# Nanobody edits at the interface with a Nocardia YbaB/EbfC protein

The target was a YbaB/EbfC DNA-binding family protein from Nocardia.

Target sequence: MDDFAKAVTDFQAKMADLTRIQEERTQLVGVGTASRRRVRVTVNADGIAVDITFAGDIGALGFAEIAAAVTEASRAAVLDVAGKSTALMGATILEQQAPPPMDDLLATIRGLRDQLG

Starting nanobody: QVQLVESGGGLVQPGGSLRLSCAASGFPFHLYMMNWVRQPPGKGLEWVSDISGGSGYTTYVDSVEGRFTIIRDNDKKMVYLQMTSLKTEDTAVYYCAKDTGKGADRNFAHEGQGTQVTVSS

In silico complex, binder last:
Amino acid sequence: MDDFAKAVTDFQAKMADLTRIQEERTQLVGVGTASRRRVRVTVNADGIAVDITFAGDIGALGFAEIAAAVTEASRAAVLDVAGKSTALMGATILEQQAPPPMDDLLATIRGLRDQLG
Amino acid sequence: QVQLVESGGGLVQPGGSLRLSCAASGFPFHLYMMNWVRQPPGKGLEWVSDISGGSGYTTYVDSVEGRFTIIRDNDKKMVYLQMTSLKTEDTAVYYCAKDTGKGADRNFAHEGQGTQVTVSS
Repeated sequence: MDDFAKAVTDFQAKMADLTRIQEERTQLVGVGTASRRRVRVTVNADGIAVDITFAGDIGALGFAEIAAAVTEASRAAVLDVAGKSTALMGATILEQQAPPPMDDLLATIRGLRDQLG
Repeated sequence: QVQLVESGGGLVQPGGSLRLSCAASGFPFHLYMMNWVRQPPGKGLEWVSDISGGSGYTTYVDSVEGRFTIIRDNDKKMVYLQMTSLKTEDTAVYYCAKDTGKGADRNFAHEGQGTQVTVSS
């Protein structure tokens, strides 16, 4: 029936959107800096460091200071990617307005079954 | 195309205040750390401040810390620099800059025309 086909098509479109958004989320990176941008850390969506770089004047710091700066920049990078992920998921929830309406789908399936009887 | 348009500069006396604005377009603004950099007369670019996209974490060069505040509005795609207690050494053309992804290097290529800040008695 037209109503059943429409419900299936709407569900498939929502599932495709969720797949696209998950792909976007896995491509997100977080960036953090510390010590007046002398240390920059990049993390992936899982918070794993994928790049750490230093400005040319890093040599003015002792090893303990560098370690502290890397730790701080890493925390900032993780917070950055977490914020980006939350924003992406928040936009998805507003776009979807609600989870797929299972009750409406079930009612459509029951109605189709009754018509075939 | 990335576009960054700075505004809000002007002539002020020492001790004065200004707020600079940067309108961004052409890229997914919220995903990028944004910077203010400045070019004093006859000098190269100097990094001033940055702000992260996801959390709003900020850092500053020592000479402006406590006097300047970087702010972003991801919905409006705007970056601001609130400057207070201005000194004659703050005189420069100010640019906003998108993070290049090329590490901690502070040698930025600016995209916009910049906005002139002149601090003079």

All structures and binding outcomes described here came from computation rather than experiment.

## The CDR3 and CDR2 loops

The first candidate, G101N+G103Y in CDR3, ranked about level with the starting design, which remained the parent. Both glycines had only grazed the target, whereas N101 hydrogen-bonded to target R40 and Y103 rested against target T53. The added contacts brought no evident benefit.

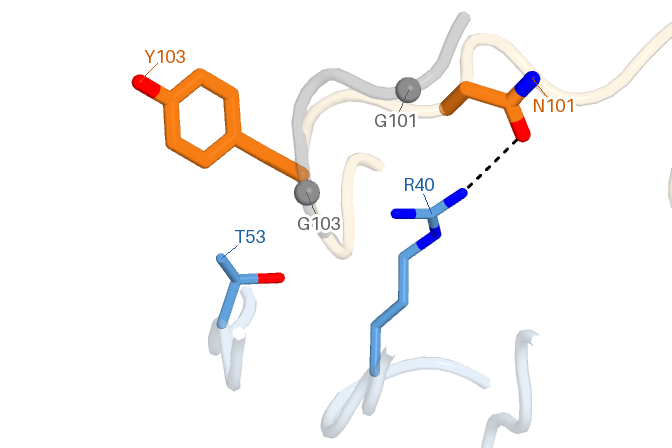
G101N+G103Y beside target R40 and T53, with old side chains in gray, new ones in orange and target residues in blue. Only one of the repeated predictions is pictured each time, with dashes for its possible hydrogen bonds; the description keeps to bonds found in a majority of the models.

G53P, in CDR2, ranked far worse. The glycine had lain at the edge of target D80, on a helix, and the proline variant could not be placed reliably. Proline restricts the backbone and lacks an amide hydrogen, either of which may have disturbed the loop.

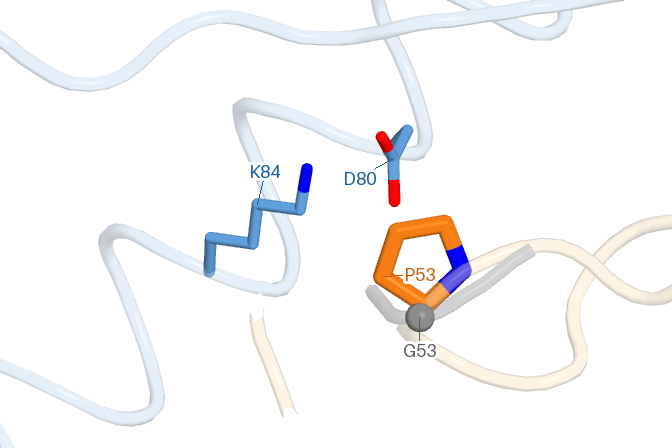
G53P laid onto the parent's pose, near target D80 and K84.

G53A was predicted to strengthen binding and became the parent. The marginal contact with target D80 turned into a hydrogen bond from the A53 backbone. A methyl group may have steadied the loop while preserving the amide hydrogen that proline lacked.

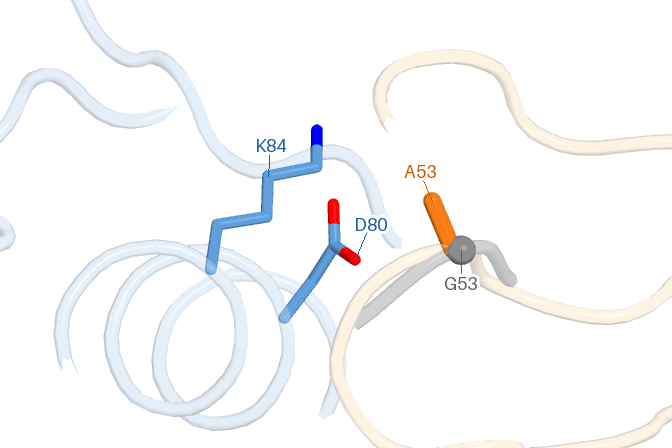
G53A beside target D80 and K84.

## Contacts across the target's helix, strands and loops

D50S+Y57S+R106G was far inferior by the score. In the parent, binder D50 had hydrogen-bonded to target T33 and paired with target R37, binder Y57 had engaged target E72 and A76, and binder R106 had reached target R36, R37 and D57. No dependable pose emerged, plausibly because shorter, neutral residues could not replace these contacts, though the edits' separate costs were unknown.

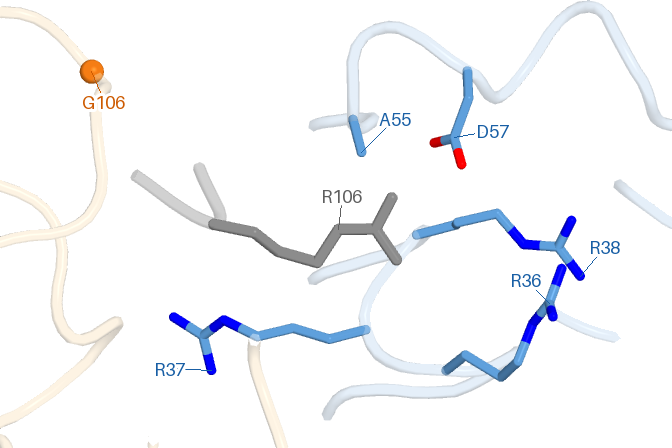
R106G laid onto the parent's pose, with target R36, R37, R38, A55 and D57.

Y57R+F108W ranked better and was carried forward. Binder R57 still lay against target A76, but replaced tyrosine's hydrogen bond to target E72 with a salt bridge and also bonded to the backbone of target T33. W108 only brushed target R37, where phenylalanine had packed. Elsewhere, binder D105 gained contacts with target A55 and G56, and binder N107 with target R37. Binder M33 and D50 lost contacts with target T33, as did binder W47 with target R36.

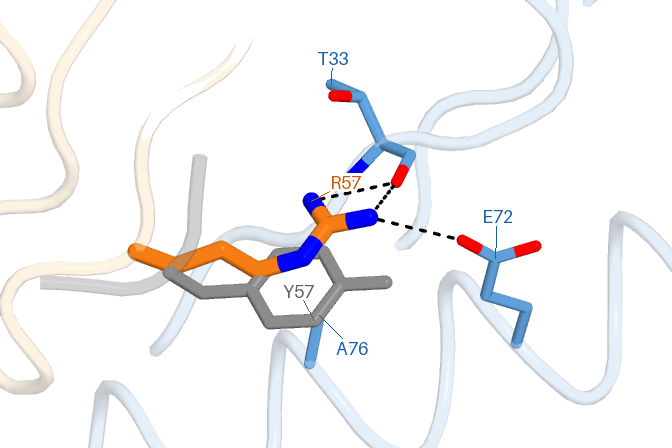
Y57R with target T33, E72 and A76.

S55I+D99Q+N107Q was expected to be a much weaker binder. Binder S55 had sat against target L79, D99 had formed a salt bridge with target R40, and N107 had hydrogen-bonded to target R37. Losing the D99 charge was one possible cause, but the candidate gave no reliable structure to inspect.

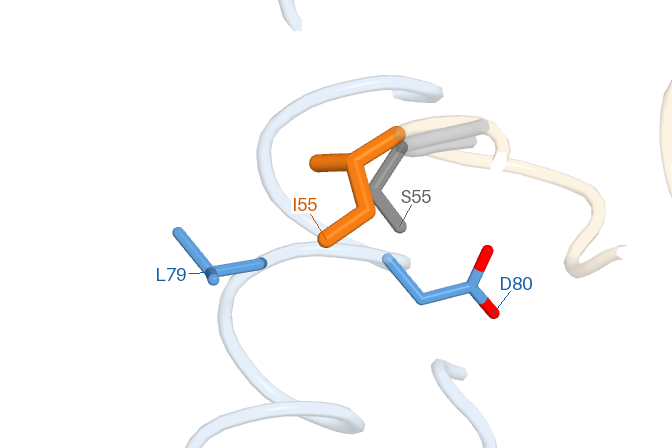
S55I laid onto the parent's pose, near target L79 and D80.

With the reversion R57Y, the modelled interaction got weaker. Tyrosine hydrogen-bonded to target E72 but gave up the salt bridge and the contacts with target T33 and A76. Because W108 stayed in place, this comparison isolated an advantage for arginine, probably its long reach and positive charge beside a glutamate.

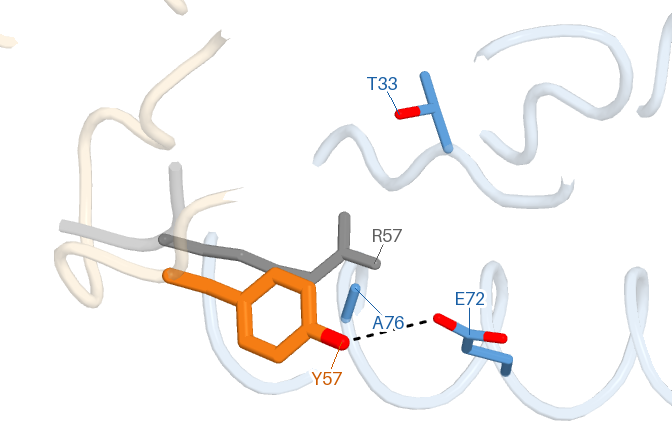
R57Y with target T33, E72 and A76.

## CDR3 and the target's arginine-rich patch

A104W ranked far worse. Alanine had nestled against target F54 and A55, with its backbone bonded to target T53. Tryptophan instead lay on target R37, and neighbouring binder D105 lost its hold on target A55 and G56. New contacts elsewhere, including a salt bridge from binder D99 to target R37, apparently did not offset the disruption caused by the large ring.

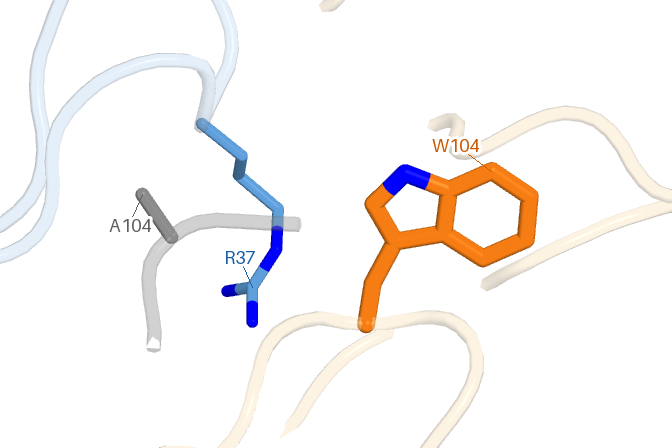
A104W beside target R37, with the parent laid onto the new pose.

N107D was predicted to weaken binding greatly. Asparagine's hydrogen bond to target R37 gave way to salt bridges with target R37 and R40, plus packing against the latter. These seemingly favorable contacts did not explain the result.

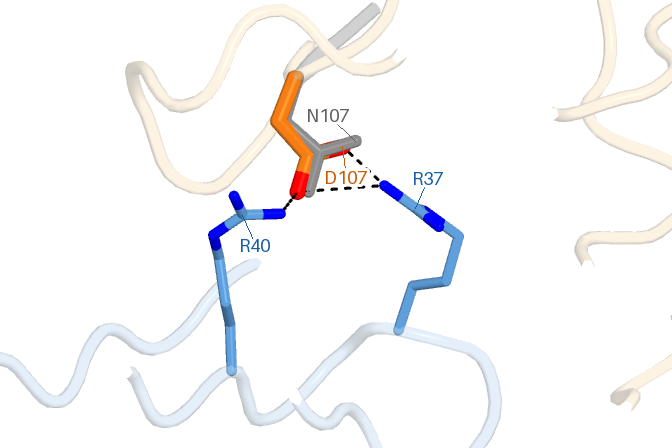
N107D with target R37 and R40.

S52N+A104W was inferior by the score. Where serine had scarcely met target D80, N52 pressed against it and bonded to the backbone of target V31. Binder A53 lost its backbone bond to D80, while binder S55 gained one. W104 leaned on target T53 in place of alanine's contacts, and binder D105 again let go of target A55 and G56.

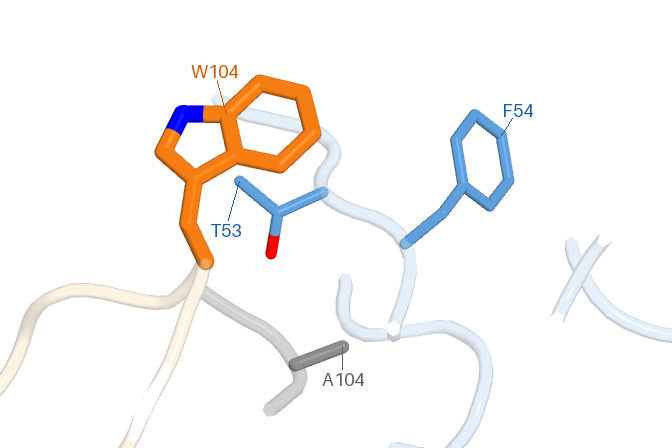
A104W near target T53 and F54, with the parent laid onto the new pose.

N35E+A104W ranked worse. Framework residue 35 went from a glancing contact to a salt bridge with target R37, but binder D50 and N107 lost their bonds to that arginine, suggesting competition for it. W104 only skimmed target R37 and A55. None of the W104 candidates was retained.

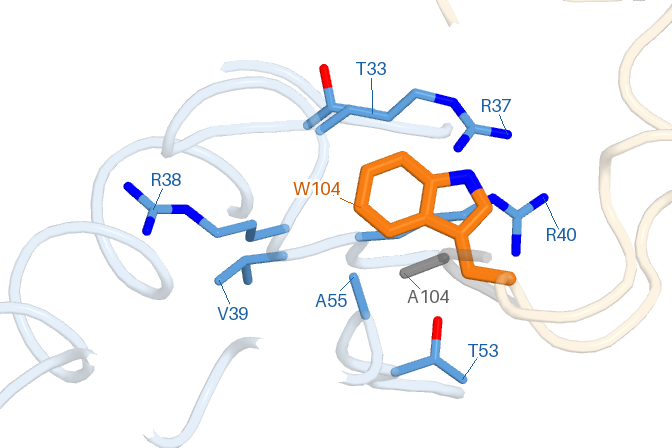
A104W among target T33, R37, R38, V39, R40, T53 and A55.

D99E was far inferior by the score. Aspartate had formed a salt bridge with target R40, whereas the glutamate variant could not be positioned with confidence. Since the charge was unchanged, the site seemed sensitive to side-chain length.

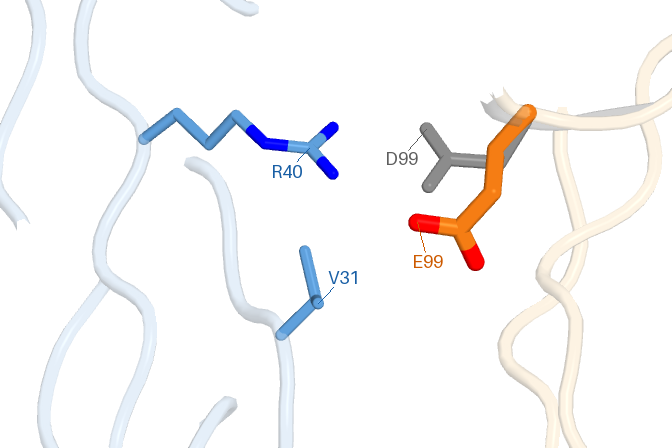
D99E laid onto the parent's pose, near target V31 and R40.

## CDR1 and the neighbouring loops

H30A+Y32T+W108F was expected to be a stronger binder and became the parent. In CDR1, H30 had only grazed target K84, and neither A30 nor either residue at position 32 made a lasting contact. The restored F108, like tryptophan, merely brushed target R37. However, binder L31, M33 and W47 gained packing against target K84, T33 and R36, respectively, while binder N107 lost a hydrogen bond to target R37. The benefit may therefore have been indirect, and could not be assigned to one edit.

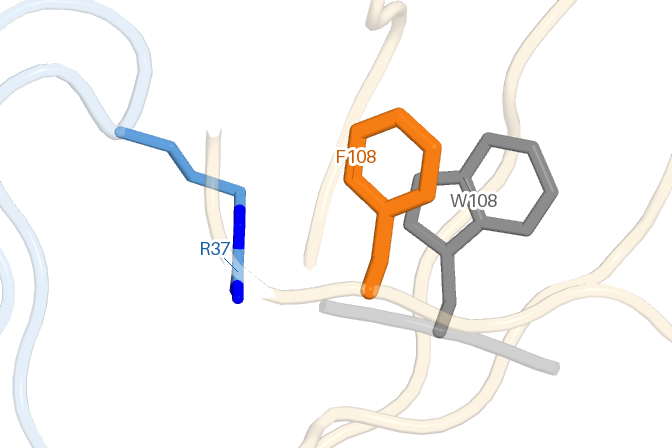
W108F beside target R37.

S52N alone was predicted to weaken binding. Asparagine again replaced serine's faint contact with packing on target D80 and a bond to the backbone of target V31. Binder A53 again lost its bond to D80, and binder R106 lost its bond to the backbone of target R36. The new contacts seemed to be worth less than those they displaced.

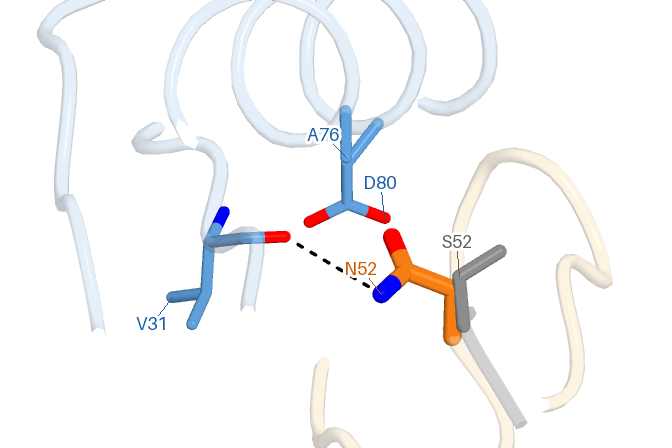
S52N with target V31, A76 and D80.

With S52N+R106Y+N107K, the modelled interaction got much weaker. N52 bonded to target V31 and D80, but neither Y106 nor K107 stayed in contact with the target. Lost were R106's salt bridge to target D57, its contacts with target R36, R37 and A55, and N107's contacts with target R37, R40 and T53. This probably explained the larger drop than with S52N alone, and the target's arginines may also have repelled the lysine.

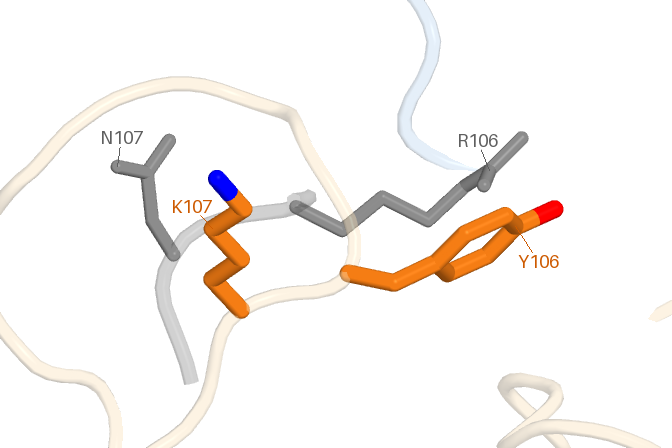
R106Y+N107K, with the parent laid onto the new pose and no target residue near enough to draw.

G54Q+T59L+T100Q ranked far worse. The backbone of binder G54 had bonded to target D80, while T59 and T100 had only skirted target T33 and R40, respectively. No trustworthy pose was obtained. Glutamine at position 54 may have crowded the target helix, but that edit was not tested alone.

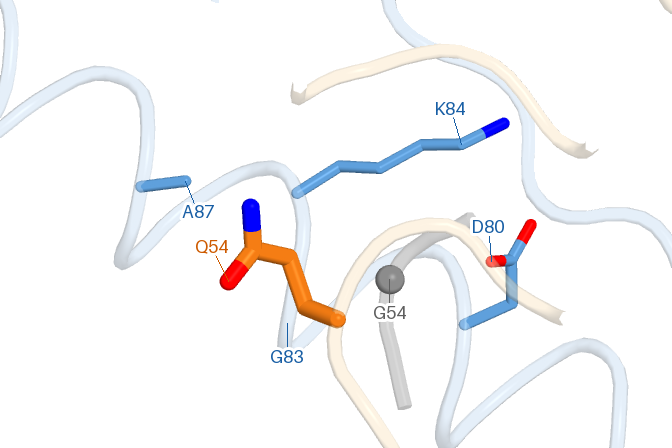
G54Q laid onto the parent's pose, near target D80, G83, K84 and A87.

## The whole interface

The best design carried H30A+Y32T+G53A+Y57R. It ranked far better than the starting nanobody, and its interface was predicted with confidence.

Final sequence: QVQLVESGGGLVQPGGSLRLSCAASGFPFALTMMNWVRQPPGKGLEWVSDISAGSGRTTYVDSVEGRFTIIRDNDKKMVYLQMTSLKTEDTAVYYCAKDTGKGADRNFAHEGQGTQVTVSS

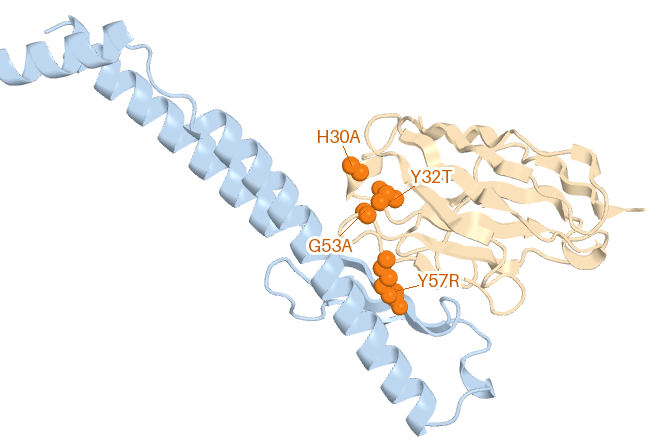
The final complex, with the target in pale blue, the binder in pale orange and side chains differing from the start as orange spheres.

Along the target helix, the predictions favored a compact CDR2, with serine at 52, the backbones of A53 and G54 bonded to target D80, and S55 against target L79. They preferred arginine to tyrosine at binder position 57, opposite target E72. Hydrophobic binder residues L31, M33 and W47 supplied packing against target K84, V31 and T33, and R36 and R37, respectively.

Around target R37 and R40, the favored design kept short acidic side chains at binder positions 50 and 99 and neutral asparagines at 35 and 107. It also kept a small residue at 104, D105 against target A55 and G56, and R106 paired with target D57.

The predictions disfavored proline at binder position 53, asparagine at 52, tryptophan at 104, glutamate at 99 and aspartate at 107. Extra contacts or complementary charges were not sufficient in themselves, particularly when they displaced existing backbone hydrogen bonds.